The target was the ferrous iron transporter FeoA-like domain-containing protein from Loigolactobacillus.

Target sequence: MFLFKQTPSETFYIHDLTALDEKTQHRLRDLGLTLGKKVKIIRRYPFNGPIIITFDQQRVGLRRQLVAQLKGGTL

Starting nanobody, numbered sequentially along the chain: QLQLVESGGGLVQAGGSMRLSCAASGSVSGKLMGWHRQAPGKQRELVAAIKGGRIAYDDSVKGRFTISRDNTKNTVYLQMNSLKVEDTAVYYCARVNEYDPIAPVYWGQGTQVTVSS

Backbone model:
Amino acid sequence: MFLFKQTPSETFYIHDLTALDEKTQHRLRDLGLTLGKKVKIIRRYPFNGPIIITFDQQRVGLRRQLVAQLKGGTL
Amino acid sequence: QLQLVESGGGLVQAGGSMRLSCAASGSVSGKLMGWHRQAPGKQRELVAAIKGGRIAYDDSVKGRFTISRDNTKNTVYLQMNSLKVEDTAVYYCARVNEYDPIAPVYWGQGTQVTVSS
Repeated sequence: MFLFKQTPSETFYIHDLTALDEKTQHRLRDLGLTLGKKVKIIRRYPFNGPIIITFDQQRVGLRRQLVAQLKGGTL
Repeated sequence: QLQLVESGGGLVQAGGSMRLSCAASGSVSGKLMGWHRQAPGKQRELVAAIKGGRIAYDDSVKGRFTISRDNTKNTVYLQMNSLKVEDTAVYYCARVNEYDPIAPVYWGQGTQVTVSS
């Protein structure tokens, strides 16, 4: 059994998509997640699960590593 | 197409108990599943998650809520005991599609839980 505590939400702008493969870029574009979009992280799943983000009144789960790349991480 | 249908919500007095059910149109065995809740004016928060034999709870529901599943019925449960007024929220069942490269989360329609004092 694991316990977790909700962290405060965090806002960022999508900075860079160029490190992602073309299929993933298409998937993100179809979700409305494009360069310069303002998104808010609201929750994280345990067990290396997805991060829940919100934008334009939508909620989407994304892999943690993908969120790091969208914030401008060096992967 | 995966469907999640929550049921079991309603009105309950503080200190009472209630069990929520989430019927899935596909297998829940081994899947990362969660219960979320959203109170008026607040962000939707994860309260419990299950994957295989692993279970995690938000600190605010520790010892009061129990997540479980029945693989033969493709159903996930949230047993809520010692309910408090602050537990009032719409409760959503969720499933992560971990095979998908982006690992999207699928949501149910939600079921209202109202705890009166």

All structures and shifts in binding described here were predicted, and none was measured.

## Mutant 1: V96Y

V96Y, in CDR3, underperformed the starting sequence in silico. Valine had rested against target Y45 and P50, whereas the tyrosine mutant could not be placed reliably. The space beside these two rings was probably too tight for an aromatic side chain.

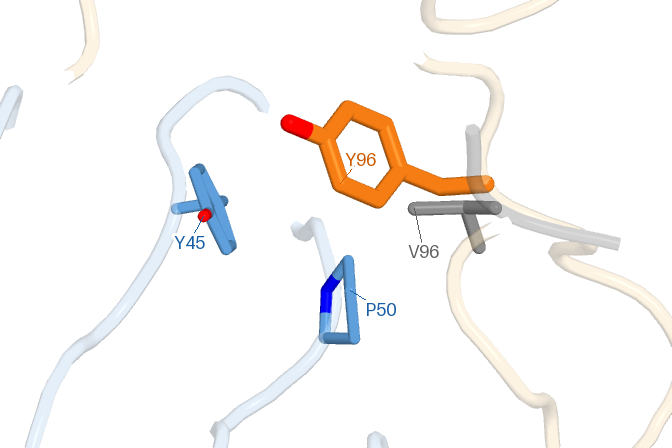
V96Y beside target Y45 and P50, with the old side chain in gray, the new one in orange and target residues in blue. Throughout, dashed lines are the polar contacts of just the one model drawn; the discussion ignores those that don't recur across predictions.

## Mutant 2: G34K

The CDR1 change G34K underperformed the parent sequence by a wide margin. Glycine had only grazed target Y45, and lysine gave no dependable model of the complex. Glycine may have mattered because it left room for the target's ring.

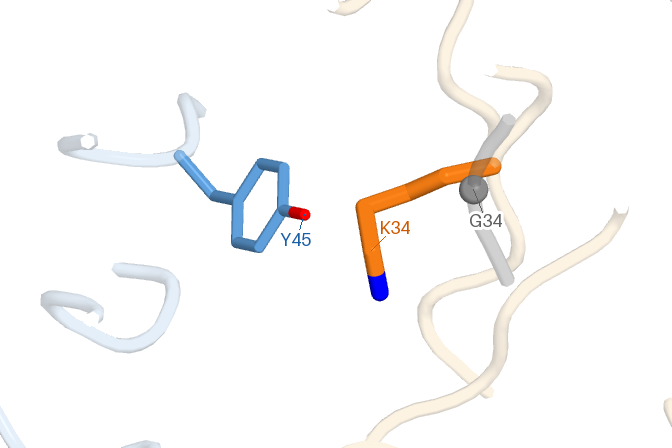
G34K with target Y45.

## Mutant 3: D58S

With D58S in CDR2, predicted binding stayed about level. Serine kept the contact with target F4 but lost aspartate's packing and hydrogen bond with target Q6, suggesting that these contributed little.

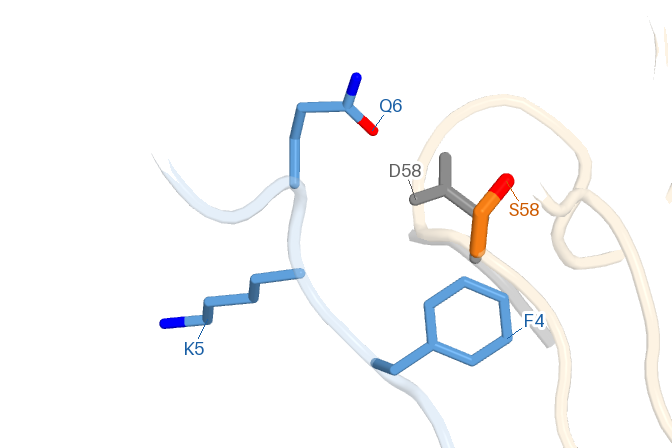
D58S with target F4, K5 and Q6.

## Mutant 4: I102Y

I102Y, in CDR3, underperformed in silico. Isoleucine had lain against target R27, L62 and L66 while its backbone hydrogen-bonded to that of R63. The mutant's binding mode was uncertain, but this largely nonpolar site may have accommodated a hydroxyl group poorly.

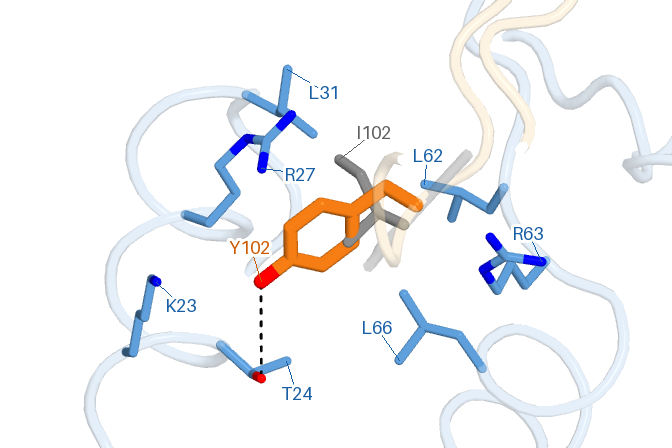
I102Y among target K23, T24, R27, L31, L62, R63 and L66.

## Mutant 5: Y99L

The CDR3 mutant Y99L performed much like the parent sequence. Both residues merely brushed target R63, so the aromatic ring appeared dispensable.

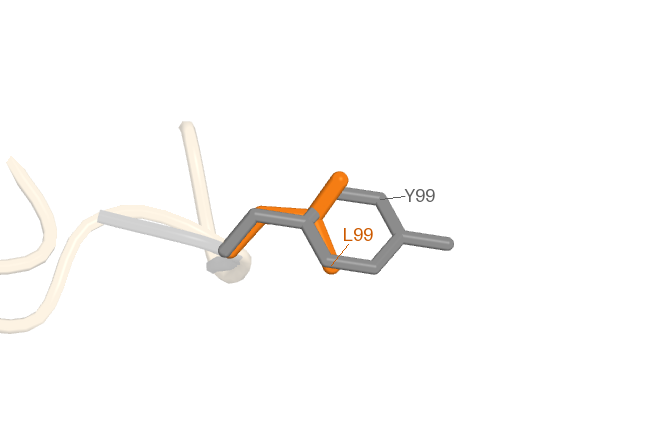
Y99L, with no target residue near enough to draw.

## Mutant 6: D58Y

D58Y made no appreciable difference in silico. The CDR2 tyrosine lay along target F4, K5 and Q6 without the hydrogen bond to Q6, and binder D59 gained contact with K5. Together with D58S, this pointed to a tolerant position, and the starting design remained the parent sequence.

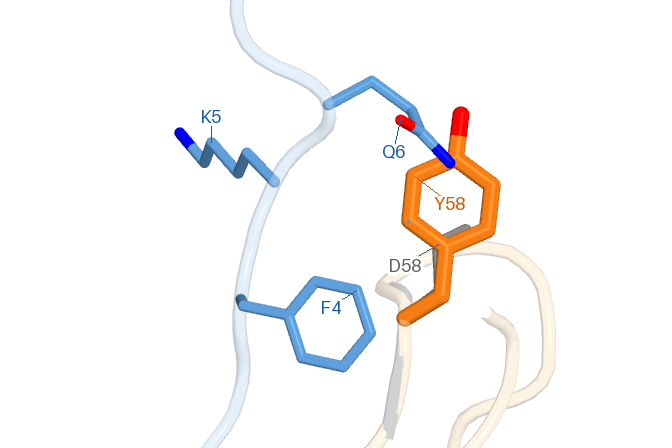
D58Y with target F4, K5 and Q6.

## Mutant 7: E98M+I102F

The CDR3 pair E98M+I102F outperformed the parent sequence in silico and replaced it. M98 retained a backbone hydrogen bond to target R63 and added contact with G49. F102 kept isoleucine's interactions and also reached T24, L28 and L31 on a target helix, while binder A49 met target F4. The phenyl ring plausibly filled the hydrophobic site more completely without tyrosine's polar tip, although this mutant could not separate the two changes.

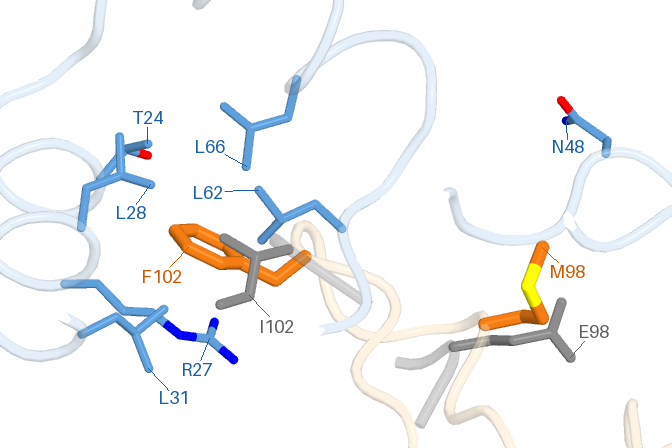
E98M+I102F with target T24, R27, L28, L31, N48, L62 and L66.

## Mutant 8: A56L+F102V

A56L+F102V underperformed severely. In the parent sequence, A56 of CDR2 sat among target F2, F4, P46 and F47, and F102 occupied the leucine-rich site. The mutant could not be positioned with confidence. Leucine may have crowded the first site, or valine underfilled the second, but neither change could be singled out.

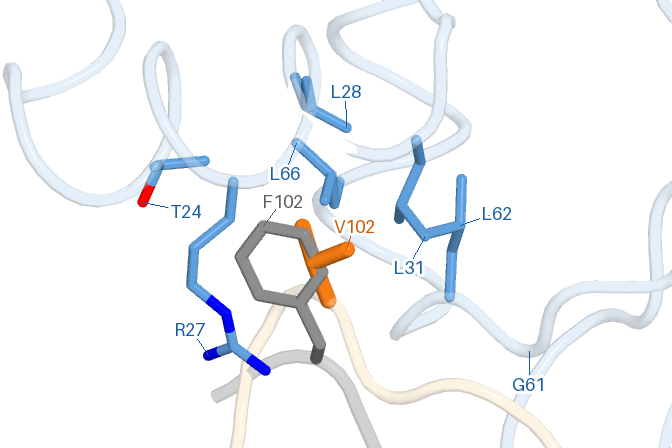
The F102V change with target T24, R27, L28, L31, G61, L62 and L66.

## Mutant 9: P104K

P104K, in CDR3, outperformed the parent sequence in silico and was carried forward. Proline had lightly touched target R27 and G61, while lysine found no lasting partner. Elsewhere, binder L32 gained contact with target F47, binder H36 met target R43, and binder L46 made a backbone hydrogen bond to target Q6. Binder A49 lost target F4, and binder R44 no longer lay against the like-charged target R59. Replacing a rigid proline may have let the interface settle differently, since lysine's own contacts did not explain the gain.

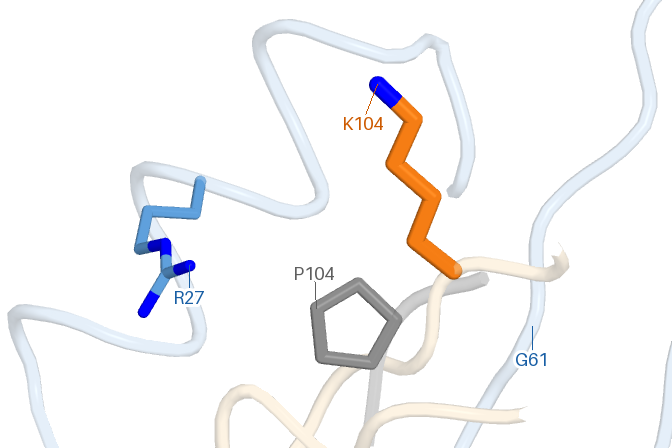
P104K with target R27 and G61.

## Mutant 10: F102I

Restoring isoleucine through F102I gave a mutant that underperformed. In this parent sequence, F102 contacted target R27, L28, L31, V60 and L62, of which isoleucine reached only L31 and V60. Binder P101 gained target T24 but lost L66 and its backbone pairing with R63, and binder L32 lost target F47. This single change supported a contribution from the phenyl ring, probably through fuller packing that also positioned the loop.

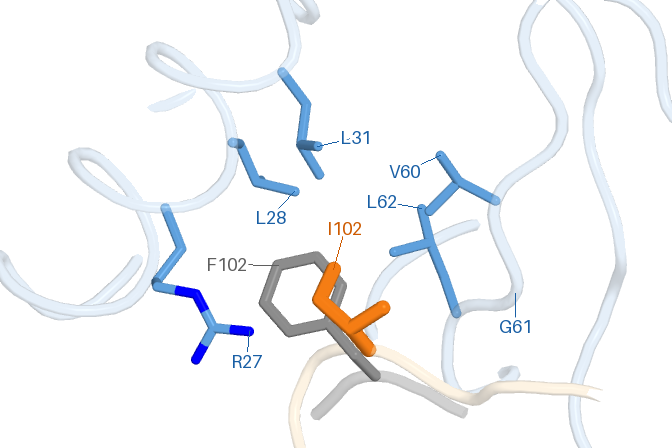
F102I with target R27, L28, L31, V60, G61 and L62.

## Mutant 11: V96I+F102I

V96I+F102I greatly underperformed the parent sequence in silico. I102 again reached only target L31 and V60, while I96 kept valine's contacts with target Y45 and P50. However, binder L32 and V105 both lost Y45, and binder L46 lost its hydrogen bond to target Q6. New interactions of binder R44 with target R43 and binder P101 with target T24 did not compensate. The deficit exceeded that of F102I alone, suggesting that even one extra carbon at position 96 disturbed the packing around Y45.

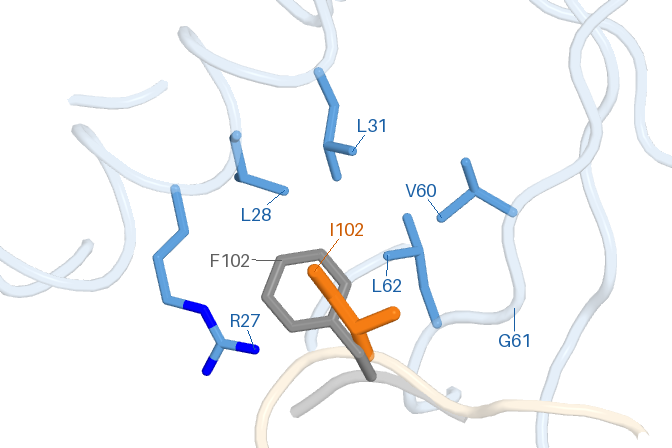
The F102I change of V96I+F102I, with target R27, L28, L31, V60, G61 and L62.

## Mutant 12: P101N

The CDR3 mutant P101N outperformed in silico and became the parent sequence. Asparagine preserved the backbone pairing with target R63 and the contact with L66, and added a hydrogen bond to target T24. Backbone hydrogen bonds also appeared from binder R44 to target R43 and from binder D100 to target R63, while binder V105 lost target Y45. The amide, which can pair with a threonine hydroxyl as proline's ring cannot, offered a likely explanation.

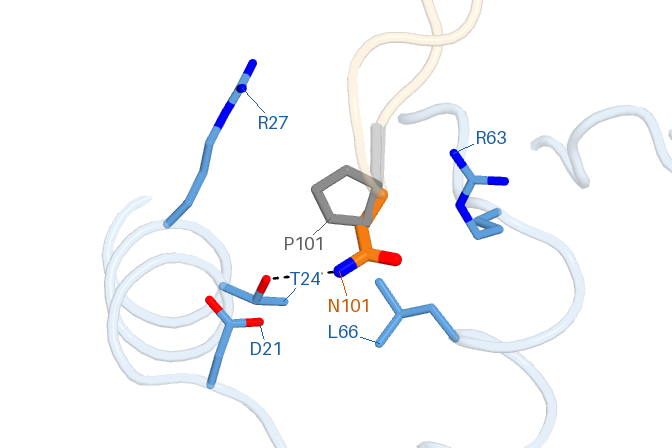
P101N with target D21, T24, R27, R63 and L66.

## Mutant 13: I55Y+A56W

In CDR2, I55Y+A56W roughly matched the parent sequence and was not retained. Y55 lost the backbone pairing with target F2 and only skimmed F47, while W56 kept alanine's contacts with target F4, P46 and F47. Binder W107 lost target R43. A large ring could thus be accommodated at position 56 in this setting, arguing against bulk there as a simple explanation for A56L+F102V.

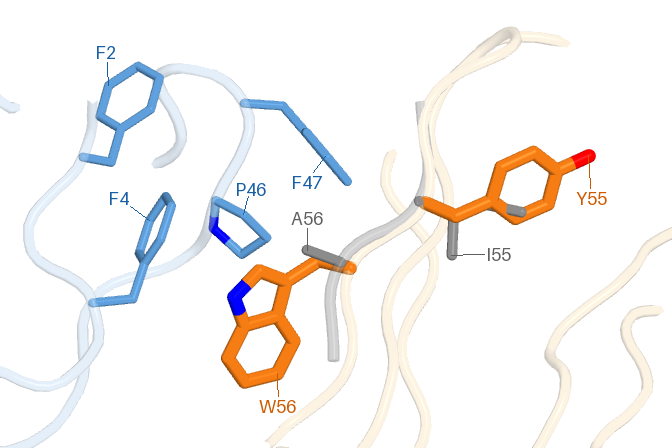
I55Y+A56W with target F2, F4, P46 and F47.

## Mutant 14: D100G

Predicted binding was essentially unaltered by D100G in CDR3. The backbone hydrogen bond to target R63 gave way to a glancing contact, so neither that bond nor the negative charge seemed essential.

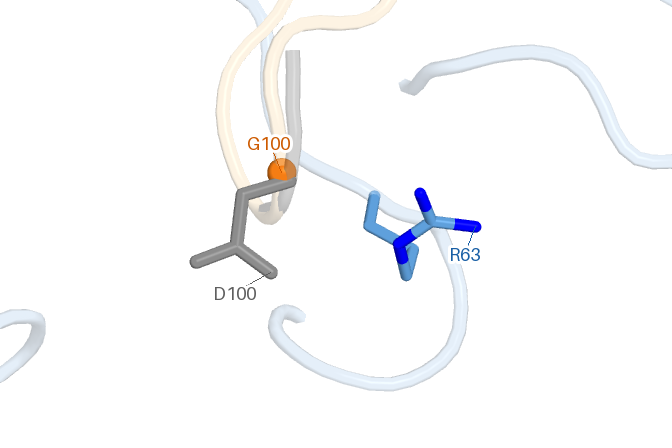
D100G with target R63.

## Mutant 15: N97D

N97D was about neutral in silico. Neither residue at this CDR3 position engaged the target persistently, which may explain why the added charge had little effect.

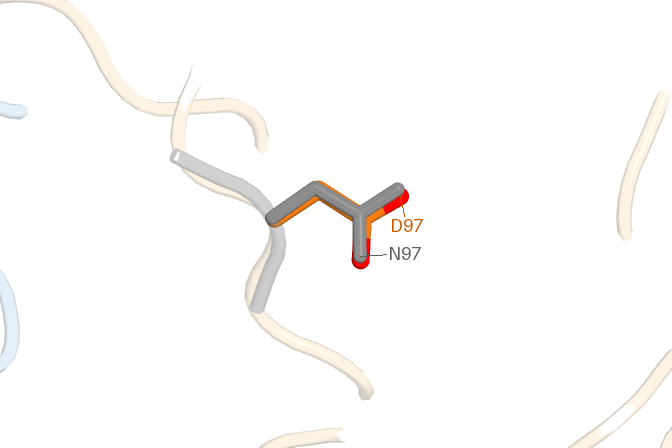
N97D, with no target residue within drawing range.

## Mutant 16: I55N+D100N

The double mutant I55N+D100N, spanning CDR2 and CDR3, was on a par with the parent sequence. N55 maintained the hydrogen bond to target F2, and N100 the one to target R63. Both were backbone interactions, which probably made side-chain identity unimportant.

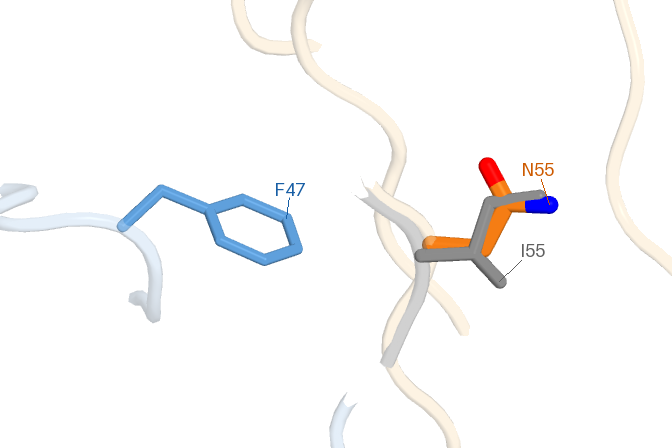
The I55N change with target F47.

## Mutant 17: K31Y

K31Y, in CDR1, neither outperformed nor underperformed appreciably, and the parent sequence was kept. Lysine and tyrosine both lacked stable target contacts. Neighbouring binder L32 gained target P46 without evident benefit.

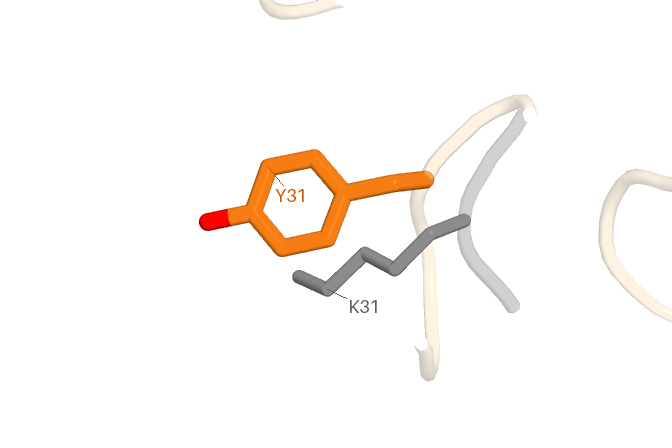
K31Y, with no target residue close enough to show.

## Overall best design

The best design carried E98M+P101N+I102F+P104K. It far outperformed the starting nanobody in silico, and its interface was modelled with confidence.

Final sequence: QLQLVESGGGLVQAGGSMRLSCAASGSVSGKLMGWHRQAPGKQRELVAAIKGGRIAYDDSVKGRFTISRDNTKNTVYLQMNSLKVEDTAVYYCARVNMYDNFAKVYWGQGTQVTVSS

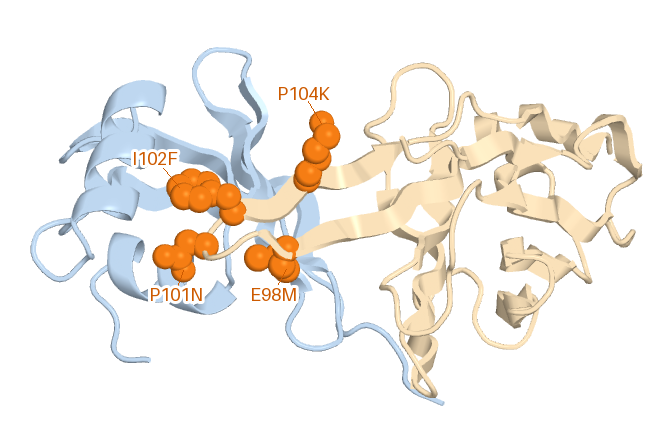
The final complex, with the target in pale blue, the binder in pale orange and side chains that differ from the start as orange spheres.

The predictions favored a CDR3 that placed phenylalanine at position 102 against target T24, R27, L28, V60 and L62. Asparagine was preferred to proline at 101, where it hydrogen-bonded to target T24, and the backbones of binder N101 and A103 paired with target R63 and G61. Lysine was preferred to proline at 104, apparently for indirect reasons. Binder M98 contacted target P50 and R63, but its contribution was never isolated.

A second patch, formed by target Y45, P46, F47 and P50, was covered by binder residues including L32, H36, L46, A49, A56 and V96. Beside it, binder I55 and Y57 paired through their backbones with the target's N-terminal segment. The changes tried at binder positions 31, 55, 58, 97, 99 and 100 were tolerated but brought no predicted gain.

Overall, the predictions favored a nonpolar ring at binder position 102, a small hydrogen-bonding residue at 101, and compact glycine and valine at 34 and 96. They disfavored tyrosine or a smaller aliphatic residue at 102, and added bulk at either 34 or 96 beside target Y45.